Interviewer: What is the target?

Designer: A PD(D/E)XK endonuclease domain-containing protein from Candidatus Nitrosopelagicus sp., possibly just one domain of it. The binder is a nanobody.

Interviewer: Here are the sequences, each numbered sequentially along its chain.

Target: MSEKENSKQITGNAGLFYASYQLAKRGWNVLPTSRNSKGPDLFIYSQDGKKMYKIQVKALSKHNHINPGKMDSWLMNDIIIICTNVYSNPEIYIGKPKQFTVNKHGWIQKDSYTKFKDNWKIIK

Starting nanobody: QVQLQESGGGLVQAGGSLRLSCVASGRTISDDTSVWFRQAPGKERKFVAAIYETSTNYAESVKGRFTISRDNAKNTVHLQMNSLKPEDTAVYYCHSLDPKTSDQYWGKGTQVTVSS

Predicted complex (target, then binder):
Amino acid sequence: MSEKENSKQITGNAGLFYASYQLAKRGWNVLPTSRNSKGPDLFIYSQDGKKMYKIQVKALSKHNHINPGKMDSWLMNDIIIICTNVYSNPEIYIGKPKQFTVNKHGWIQKDSYTKFKDNWKIIK
Amino acid sequence: QVQLQESGGGLVQAGGSLRLSCVASGRTISDDTSVWFRQAPGKERKFVAAIYETSTNYAESVKGRFTISRDNAKNTVHLQMNSLKPEDTAVYYCHSLDPKTSDQYWGKGTQVTVSS
Repeated sequence: MSEKENSKQITGNAGLFYASYQLAKRGWNVLPTSRNSKGPDLFIYSQDGKKMYKIQVKALSKHNHINPGKMDSWLMNDIIIICTNVYSNPEIYIGKPKQFTVNKHGWIQKDSYTKFKDNWKIIK
Repeated sequence: QVQLQESGGGLVQAGGSLRLSCVASGRTISDDTSVWFRQAPGKERKFVAAIYETSTNYAESVKGRFTISRDNAKNTVHLQMNSLKPEDTAVYYCHSLDPKTSDQYWGKGTQVTVSS
């Protein structure tokens, strides 16, 4: 199946599952949500319950700009994970919601988040 | 005042069953993430099971034996514990998280003791 033939929902699910796998192998308990546009896609818990993160996952078939959607929903999260190239060799970019620069048109430009590649150190 | 109150703990022989309940007052927890943790004597607290809406997750050590569920009409979260083992002996804590505010609530715990 080509990347152009996949629906938005399939792309979103691919990224969500890839991010969940990456979190689980790093020792996090992962609780996916059936969230619509208002809340996190994942809750993660450390084994001792001392750390919890609310995570939104943005999935893309290619490395492109990101639409954060509604800002109150975006800002409710502790962590944003961007997962690009979900149908080939996925790449992960990790930041806090306020670390992303949203331009006047409401987009996060593709070159502005490259510095967050594999930034797993903020999920501890 | 928000309170979580666990009940249903006690002494049971290995292989037996217990059903824990966590009743919330002061807020409706139907939209919260609810989690059970346990702490054995001299050990760190450990994750057991979580529920949010219909999504669940379990520690590997309890999969197939424990079931988390929620009764929203009674504002209660349950942990059904079957095929209990002595290593399940611990104080079990109910935890609830408000996803909008990140406020966390903890119960005082209920003791579960599994004799061999």

Where is the site?

Designer: On target strands carrying Leu31, Phe43, Tyr45, Met52 and Lys54, and the adjoining loops. The nanobody meets it with its three CDR loops and part of its framework. Every structure and binding outcome here is a computed prediction, not a measurement.

Interviewer: The starting nanobody is our working design. Would p.Ser55Asp be preferred over it?

Designer: No, the working design is predicted to bind better. Its CDR2 Ser55 hydrogen-bonds to the backbone of target Pro32, whereas the variant has no reliable pose. Aspartate normally cannot donate a hydrogen bond, which may matter here.

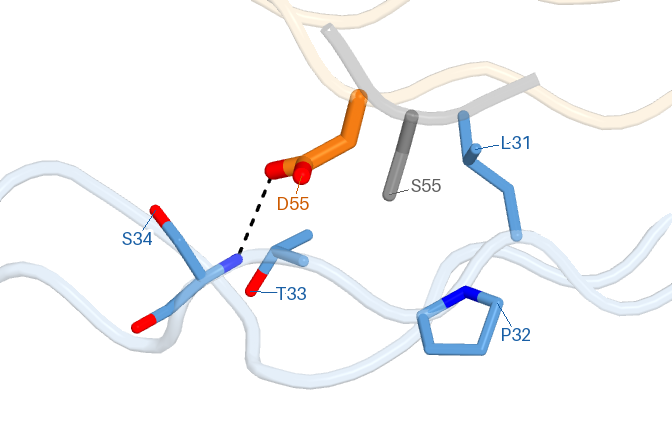
The p.Ser55Asp substitution near target Leu31, Pro32, Thr33 and Ser34, with the old side chain gray, the new one orange and target residues blue. Dashes in these pictures mark polar contacts in a single prediction; the text follows the consensus of the predictions, so the two can differ.

Interviewer: Does p.Glu53Lys weaken binding?

Designer: No, predicted binding looks unaffected. CDR2 Glu53 hydrogen-bonds to target Ser34, while lysine finds no lasting partner. That bond seems dispensable, and the working design stays.

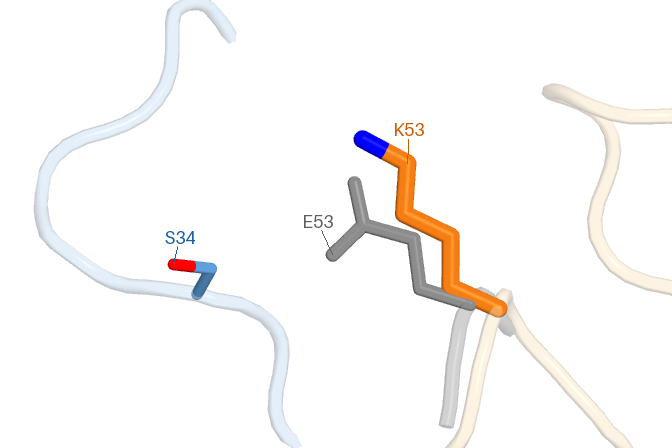
The p.Glu53Lys substitution beside target Ser34.

Interviewer: Is p.Tyr52Lys a good or bad idea for binding?

Designer: Bad idea; predicted binding drops. CDR2 Tyr52 rests against target Leu31, Thr33 and Phe43, and with lysine the placement becomes uncertain. A flexible, charged chain probably cannot replace a broad ring on this largely nonpolar patch.

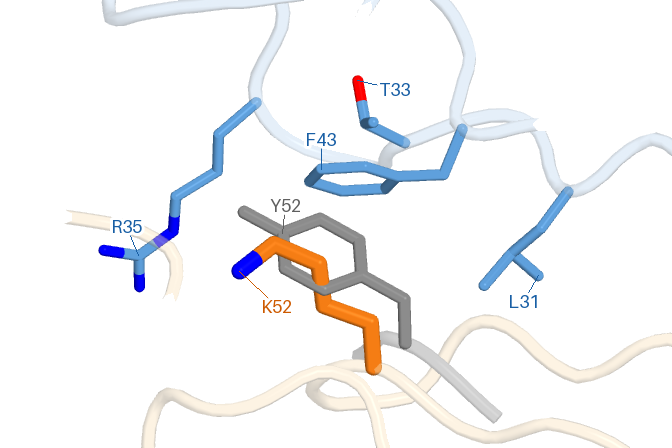
The p.Tyr52Lys substitution among target Leu31, Thr33, Arg35 and Phe43.

Interviewer: Which way do p.Asn57Tyr and p.His95Met together shift affinity?

Designer: Downward, by prediction. CDR2 Asn57 hydrogen-bonds to the backbone of target Val30, and CDR3 His95 grazes target Tyr45. The double variant has no dependable pose, and I cannot separate the two effects.

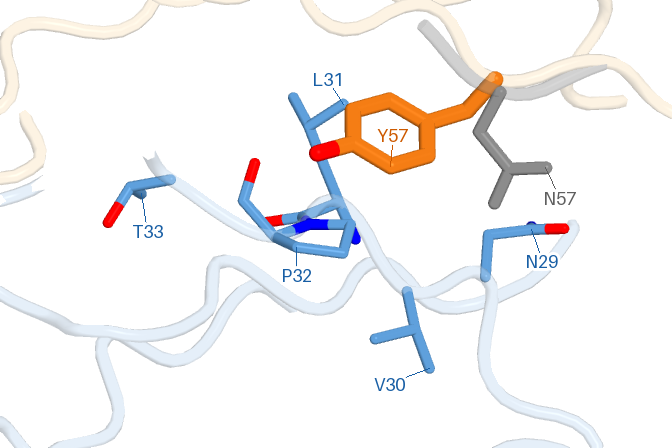
The p.Asn57Tyr substitution, laid onto the earlier design's pose, near target Asn29 through Thr33.

Interviewer: Is p.Asn57Lys a stronger binder, a weaker one, or no change?

Designer: No change is predicted, so it is not kept. Lysine gives up the bond to the target's Val30 backbone and only brushes Asn29 and Val30. That bond apparently is not essential either.

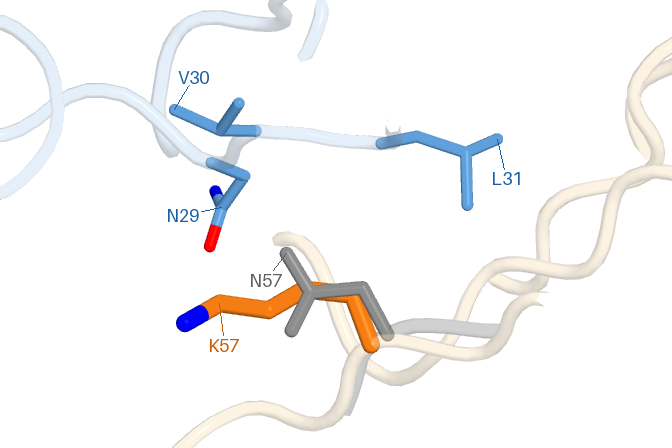
The p.Asn57Lys substitution near target Asn29, Val30 and Leu31.

Interviewer: Does p.Ile51Ala leave affinity intact?

Designer: Yes, predicted affinity is intact. At this CDR2 position both side chains merely skim target Leu31, so the extra bulk seems to add little. We keep isoleucine.

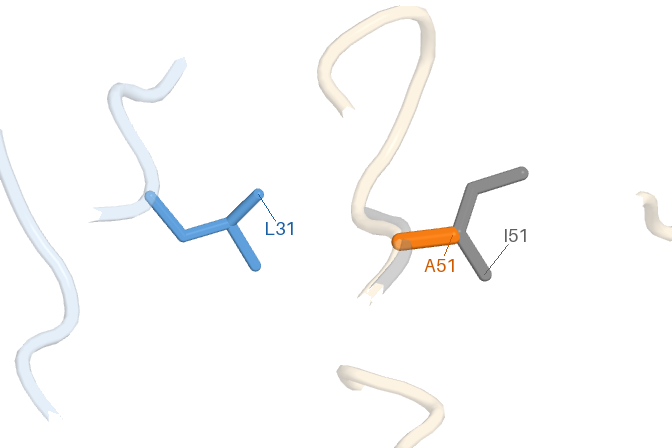
The p.Ile51Ala substitution near target Leu31.

Interviewer: Would p.Leu97Arg be preferred over the working design?

Designer: No; neither is predicted to bind better. CDR3 Leu97 lies against target Phe43 and Met52. Arginine keeps the Met52 contact, hydrogen-bonds to its backbone and forms a salt bridge with target Asp78, but leaves Phe43. The polar gains may just offset the lost packing, and leucine stays.

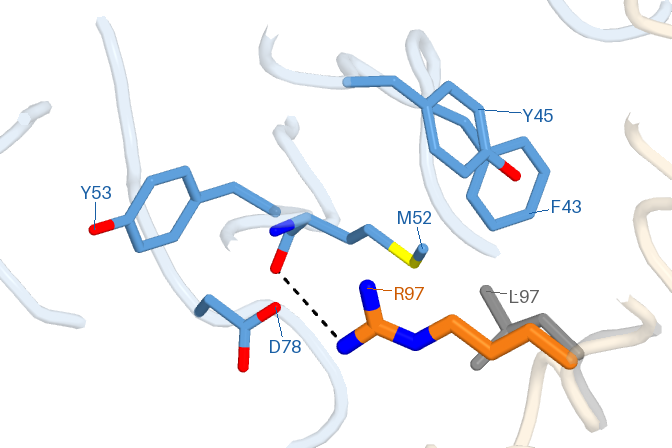
The p.Leu97Arg substitution among target Phe43, Tyr45, Met52, Tyr53 and Asp78.

Interviewer: Does combining p.Tyr52Thr and p.Asn57Asp weaken binding?

Designer: Yes, the prediction says so. The pair removes the ring lying on target Leu31, Thr33 and Phe43 and the amide bonded to the Val30 backbone, and no convincing pose remains. Losing the ring would fit the p.Tyr52Lys result, but neither substitution is isolated.

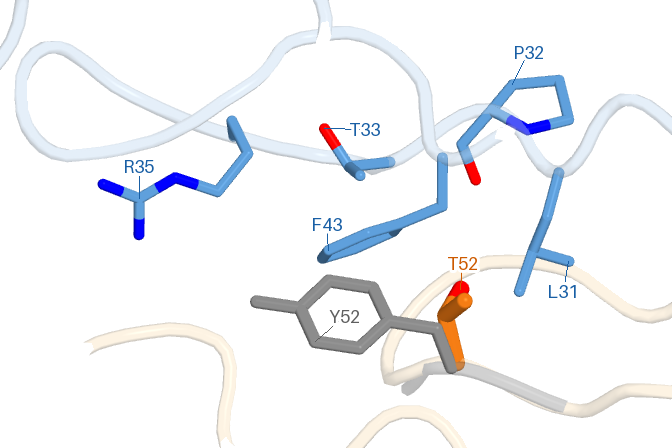
The p.Tyr52Thr substitution, laid onto the earlier design's pose, near target Leu31, Pro32, Thr33, Arg35 and Phe43.

Interviewer: How about p.Ser55Gly, good idea or bad?

Designer: Bad idea; modelled binding falls, with no clear docking. Glycine has no hydroxyl to offer the target's Pro32 backbone, and it may also loosen CDR2.

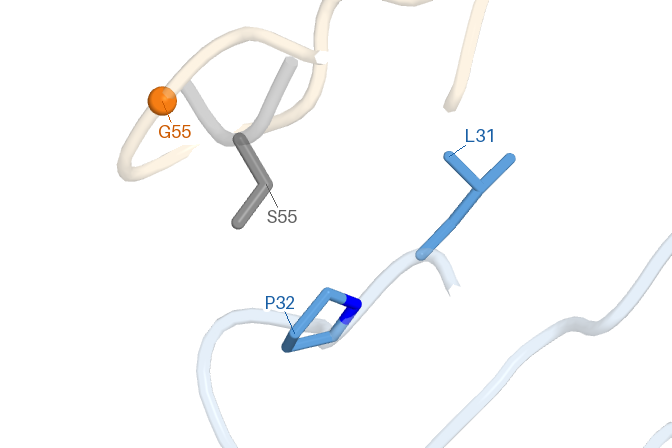
The p.Ser55Gly substitution beside target Leu31 and Pro32.

Interviewer: Predict the direction for p.Ile51Arg with p.His95Leu.

Designer: Downward; affinity likely drops, and the pose is uncertain. The original residues only graze target Leu31 and Tyr45, respectively, so lost contacts explain little. Either substitution could be responsible.

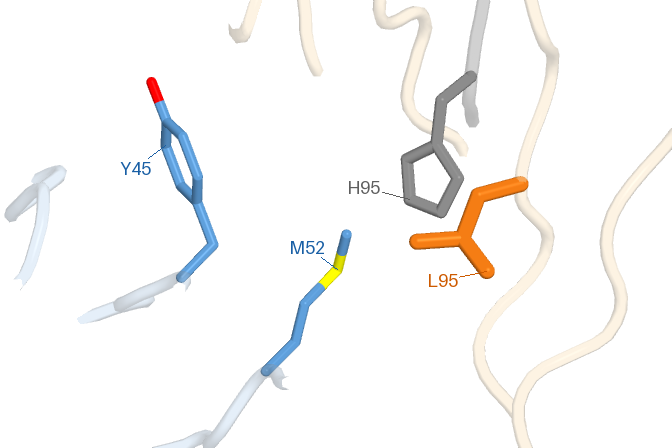
The p.His95Leu substitution near target Tyr45 and Met52.

Interviewer: How would you classify p.Ser55Leu?

Designer: As a weaker binder, by prediction. Leucine cannot make serine's bond to target Pro32, and the variant finds no settled position. With aspartate and glycine also losing, this design seems to want a small hydrogen-bond donor there.

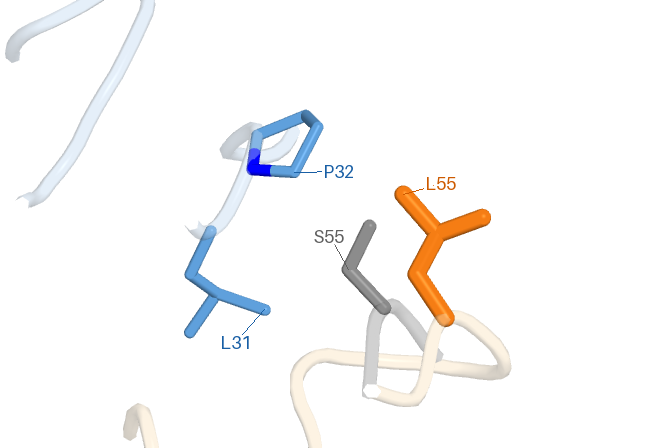
The p.Ser55Leu substitution beside target Leu31 and Pro32.

Interviewer: Does affinity hold with p.Pro99Glu?

Designer: No, predicted affinity drops. CDR3 Pro99 sits on target Phe43, and its backbone hydrogen-bonds to target Lys54. Glutamate yields no trustworthy pose despite the lysines nearby, perhaps because a carboxylate is a poor partner for the phenyl ring.

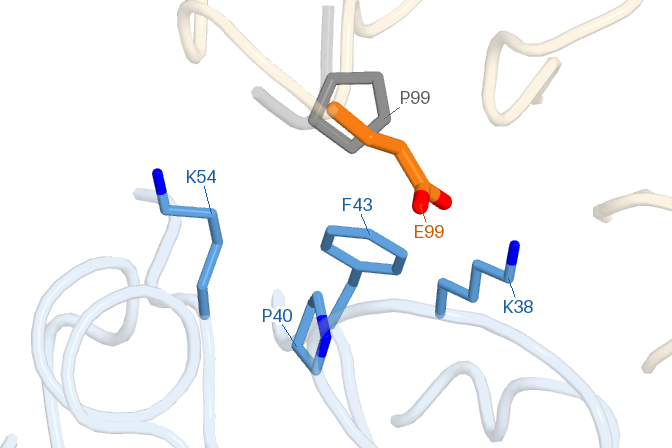
The p.Pro99Glu substitution among target Lys38, Pro40, Phe43 and Lys54.

Interviewer: Would p.Thr56Asn engage the target better than the working design?

Designer: No, the prediction favors the working design. CDR2 Thr56 has only a glancing contact with target Leu31, yet asparagine leaves the pose in doubt. The contacts do not explain this.

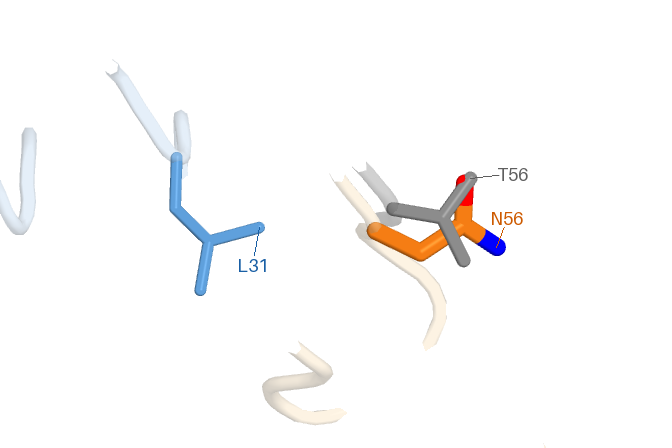
The p.Thr56Asn substitution near target Leu31.

Interviewer: Does p.Ser102Pro weaken binding?

Designer: Yes, it is expected to. CDR3 Ser102 hydrogen-bonds to target Lys54, and the variant cannot be placed reliably. Proline removes the hydroxyl and restricts the backbone, and either might be the cause.

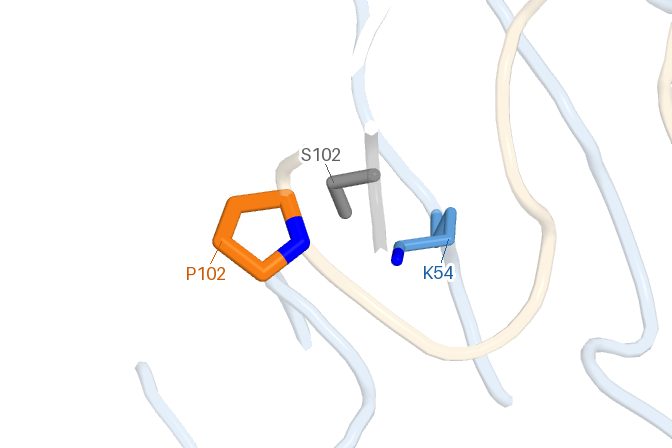
The p.Ser102Pro substitution beside target Lys54.

Interviewer: And p.Pro99Trp, good idea or bad?

Designer: Good idea; predicted affinity rises sharply. Tryptophan keeps proline's contact with target Phe43 and the backbone bond to Lys54, and now also packs against target Lys38, Gly39, Pro40 and Lys54. Its large ring probably covers surface that proline cannot reach and glutamate does not suit.

CDR2 adjusts too: binder Tyr52 bonds to the target's Gly39 backbone, and binder Glu53 switches from target Ser34 to Ser37. This becomes the working design.

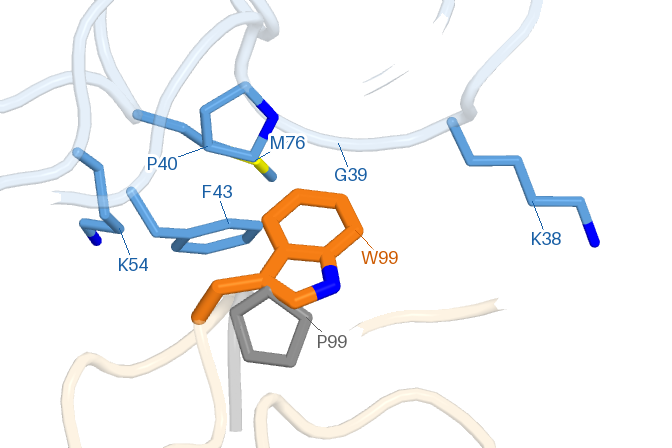
The p.Pro99Trp substitution among target Lys38, Gly39, Pro40, Phe43, Lys54 and Met76.

Interviewer: Where do p.Thr33Val and p.Leu97Phe together move affinity?

Designer: Upward, by prediction, and both carry forward. In CDR1, the binder's Thr33 touches target Tyr45, while valine reaches Phe43 as well. In CDR3, Leu97 by now touches only target Phe43, while phenylalanine spans Phe43, Met52 and Lys54. Binder Tyr52 leaves target Leu31 and moves its backbone partner from Gly39 to Lys38. Fuller nonpolar packing plausibly explains the gain, though neither substitution can be credited alone.

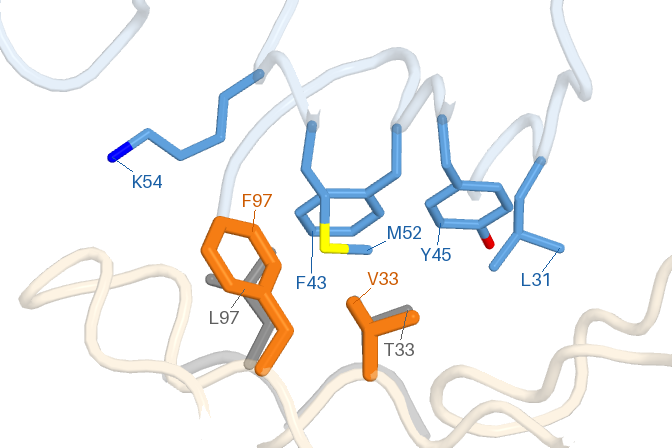
The p.Leu97Phe and p.Thr33Val substitutions near target Leu31, Phe43, Tyr45, Met52 and Lys54.

Interviewer: Now p.Asn57Tyr by itself: stronger, weaker or no change?

Designer: A stronger binder is predicted, and it joins the working design. Asparagine contacts target Val30 and Leu31 and bonds to the Val30 backbone. Tyrosine lies across Leu31 and Pro32 and bonds to the Pro32 backbone, so both its ring and hydroxyl appear useful.

Framework Phe37, Arg45 and Phe47 gain packing on target Tyr45, Asp48 and Leu31, respectively. Binder Ser55 loses its Pro32 bond, and Trp99 its packing on target Lys54. The earlier loss alongside p.His95Met may reflect that partner or the different background.

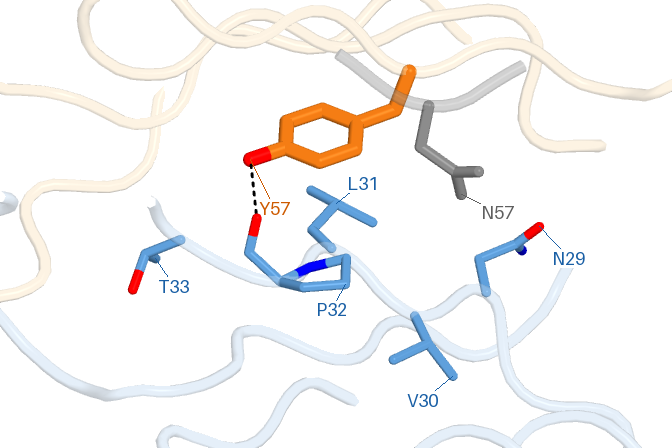
The p.Asn57Tyr substitution near target Asn29 through Thr33.

Interviewer: Does p.Tyr57Gln leave affinity intact?

Designer: No, computed affinity drops, so tyrosine stays. Glutamine leaves target Leu31 and Pro32 for Val30, bonding to its backbone much as asparagine does. The binder's Ser55 bond and Trp99 packing return, but its Phe37 and His95 lose their packing and hydrogen bond, respectively, with target Tyr45, and its Phe47 leaves Leu31. The ring seems to support a better overall fit.

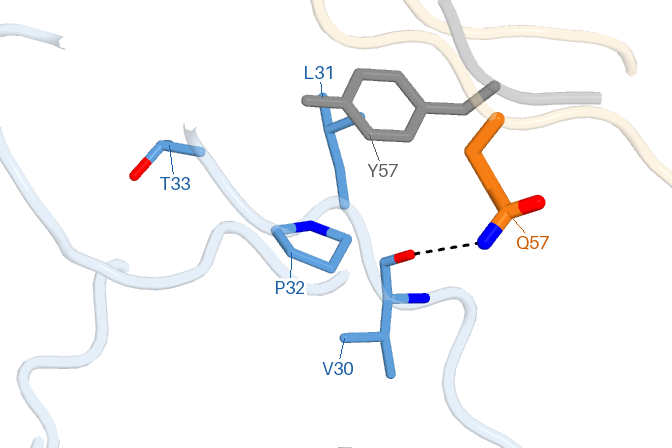
The p.Tyr57Gln substitution near target Val30, Leu31, Pro32 and Thr33.

Interviewer: Would p.Glu53Arg be preferred over the working design?

Designer: No, the working design is predicted to bind better. Both residues hydrogen-bond to target Ser37 and the Lys38 backbone, but arginine does not pack on Ser37. Binder Tyr57 loses its Pro32 bond, and other contacts shuffle, with Phe47 moving from target Leu31 to Tyr45 and Gln47. Positive charge near target Lys38 may be unwelcome, but lysine was tolerated here earlier, so any such penalty would depend on the newer fit.

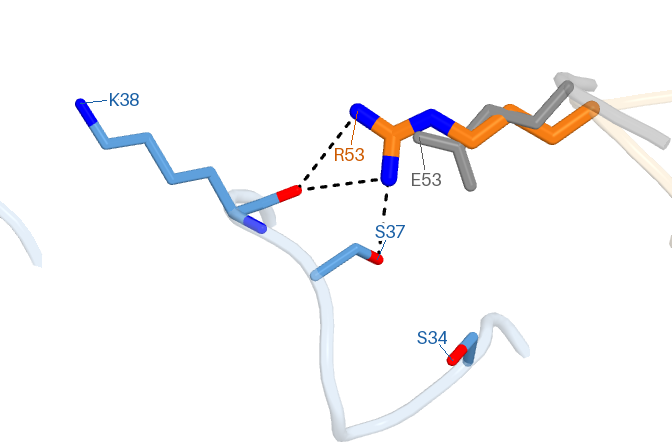
The p.Glu53Arg substitution near target Ser34, Ser37 and Lys38.

Interviewer: Which design is best overall?

Designer: The one carrying p.Thr33Val, p.Asn57Tyr, p.Leu97Phe and p.Pro99Trp. It is predicted to bind far better than the start, with a confidently modelled interface.

Final nanobody: QVQLQESGGGLVQAGGSLRLSCVASGRTISDDVSVWFRQAPGKERKFVAAIYETSTYYAESVKGRFTISRDNAKNTVHLQMNSLKPEDTAVYYCHSFDWKTSDQYWGKGTQVTVSS

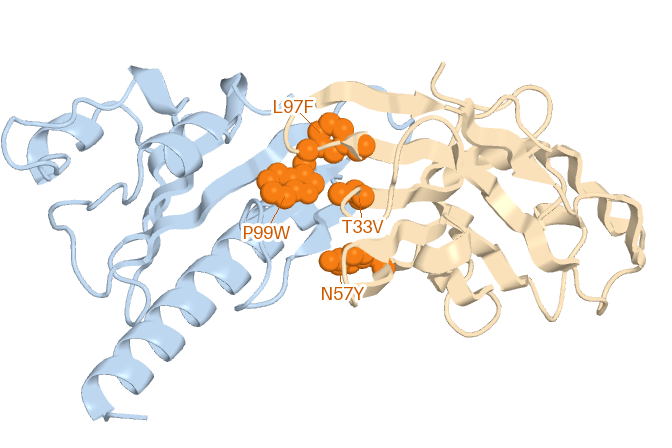
The whole final complex, with the target pale blue, the binder pale orange and side chains that differ from the start as orange spheres.

Interviewer: What does this target want from a binder?

Designer: The predictions favor broad aromatic and nonpolar coverage around target Phe43. Binder Trp99 gives the largest gain, reaching the target's Lys38 to Pro40 loop and, in the final design, Met76. Tyr52 and the pair Val33 and Phe97 also meet Phe43, while Tyr57 covers target Leu31 and Pro32. Framework Phe37, Arg45 and Phe47 hold the target's stretch from Tyr45 to Gly49.

Around that core, the predictions favor keeping the binder's polar Glu53, Ser55, Thr56 and Ser102, although Ser55's original bond is gone by the end. His95 bonds to target Tyr45, but is never changed alone.

They argue against giving up the rings at binder positions 52 and 57, and against glutamate at 99, proline at 102 or arginine at 53 in the final setting. None of the added charges improves predicted binding, even with a new salt bridge.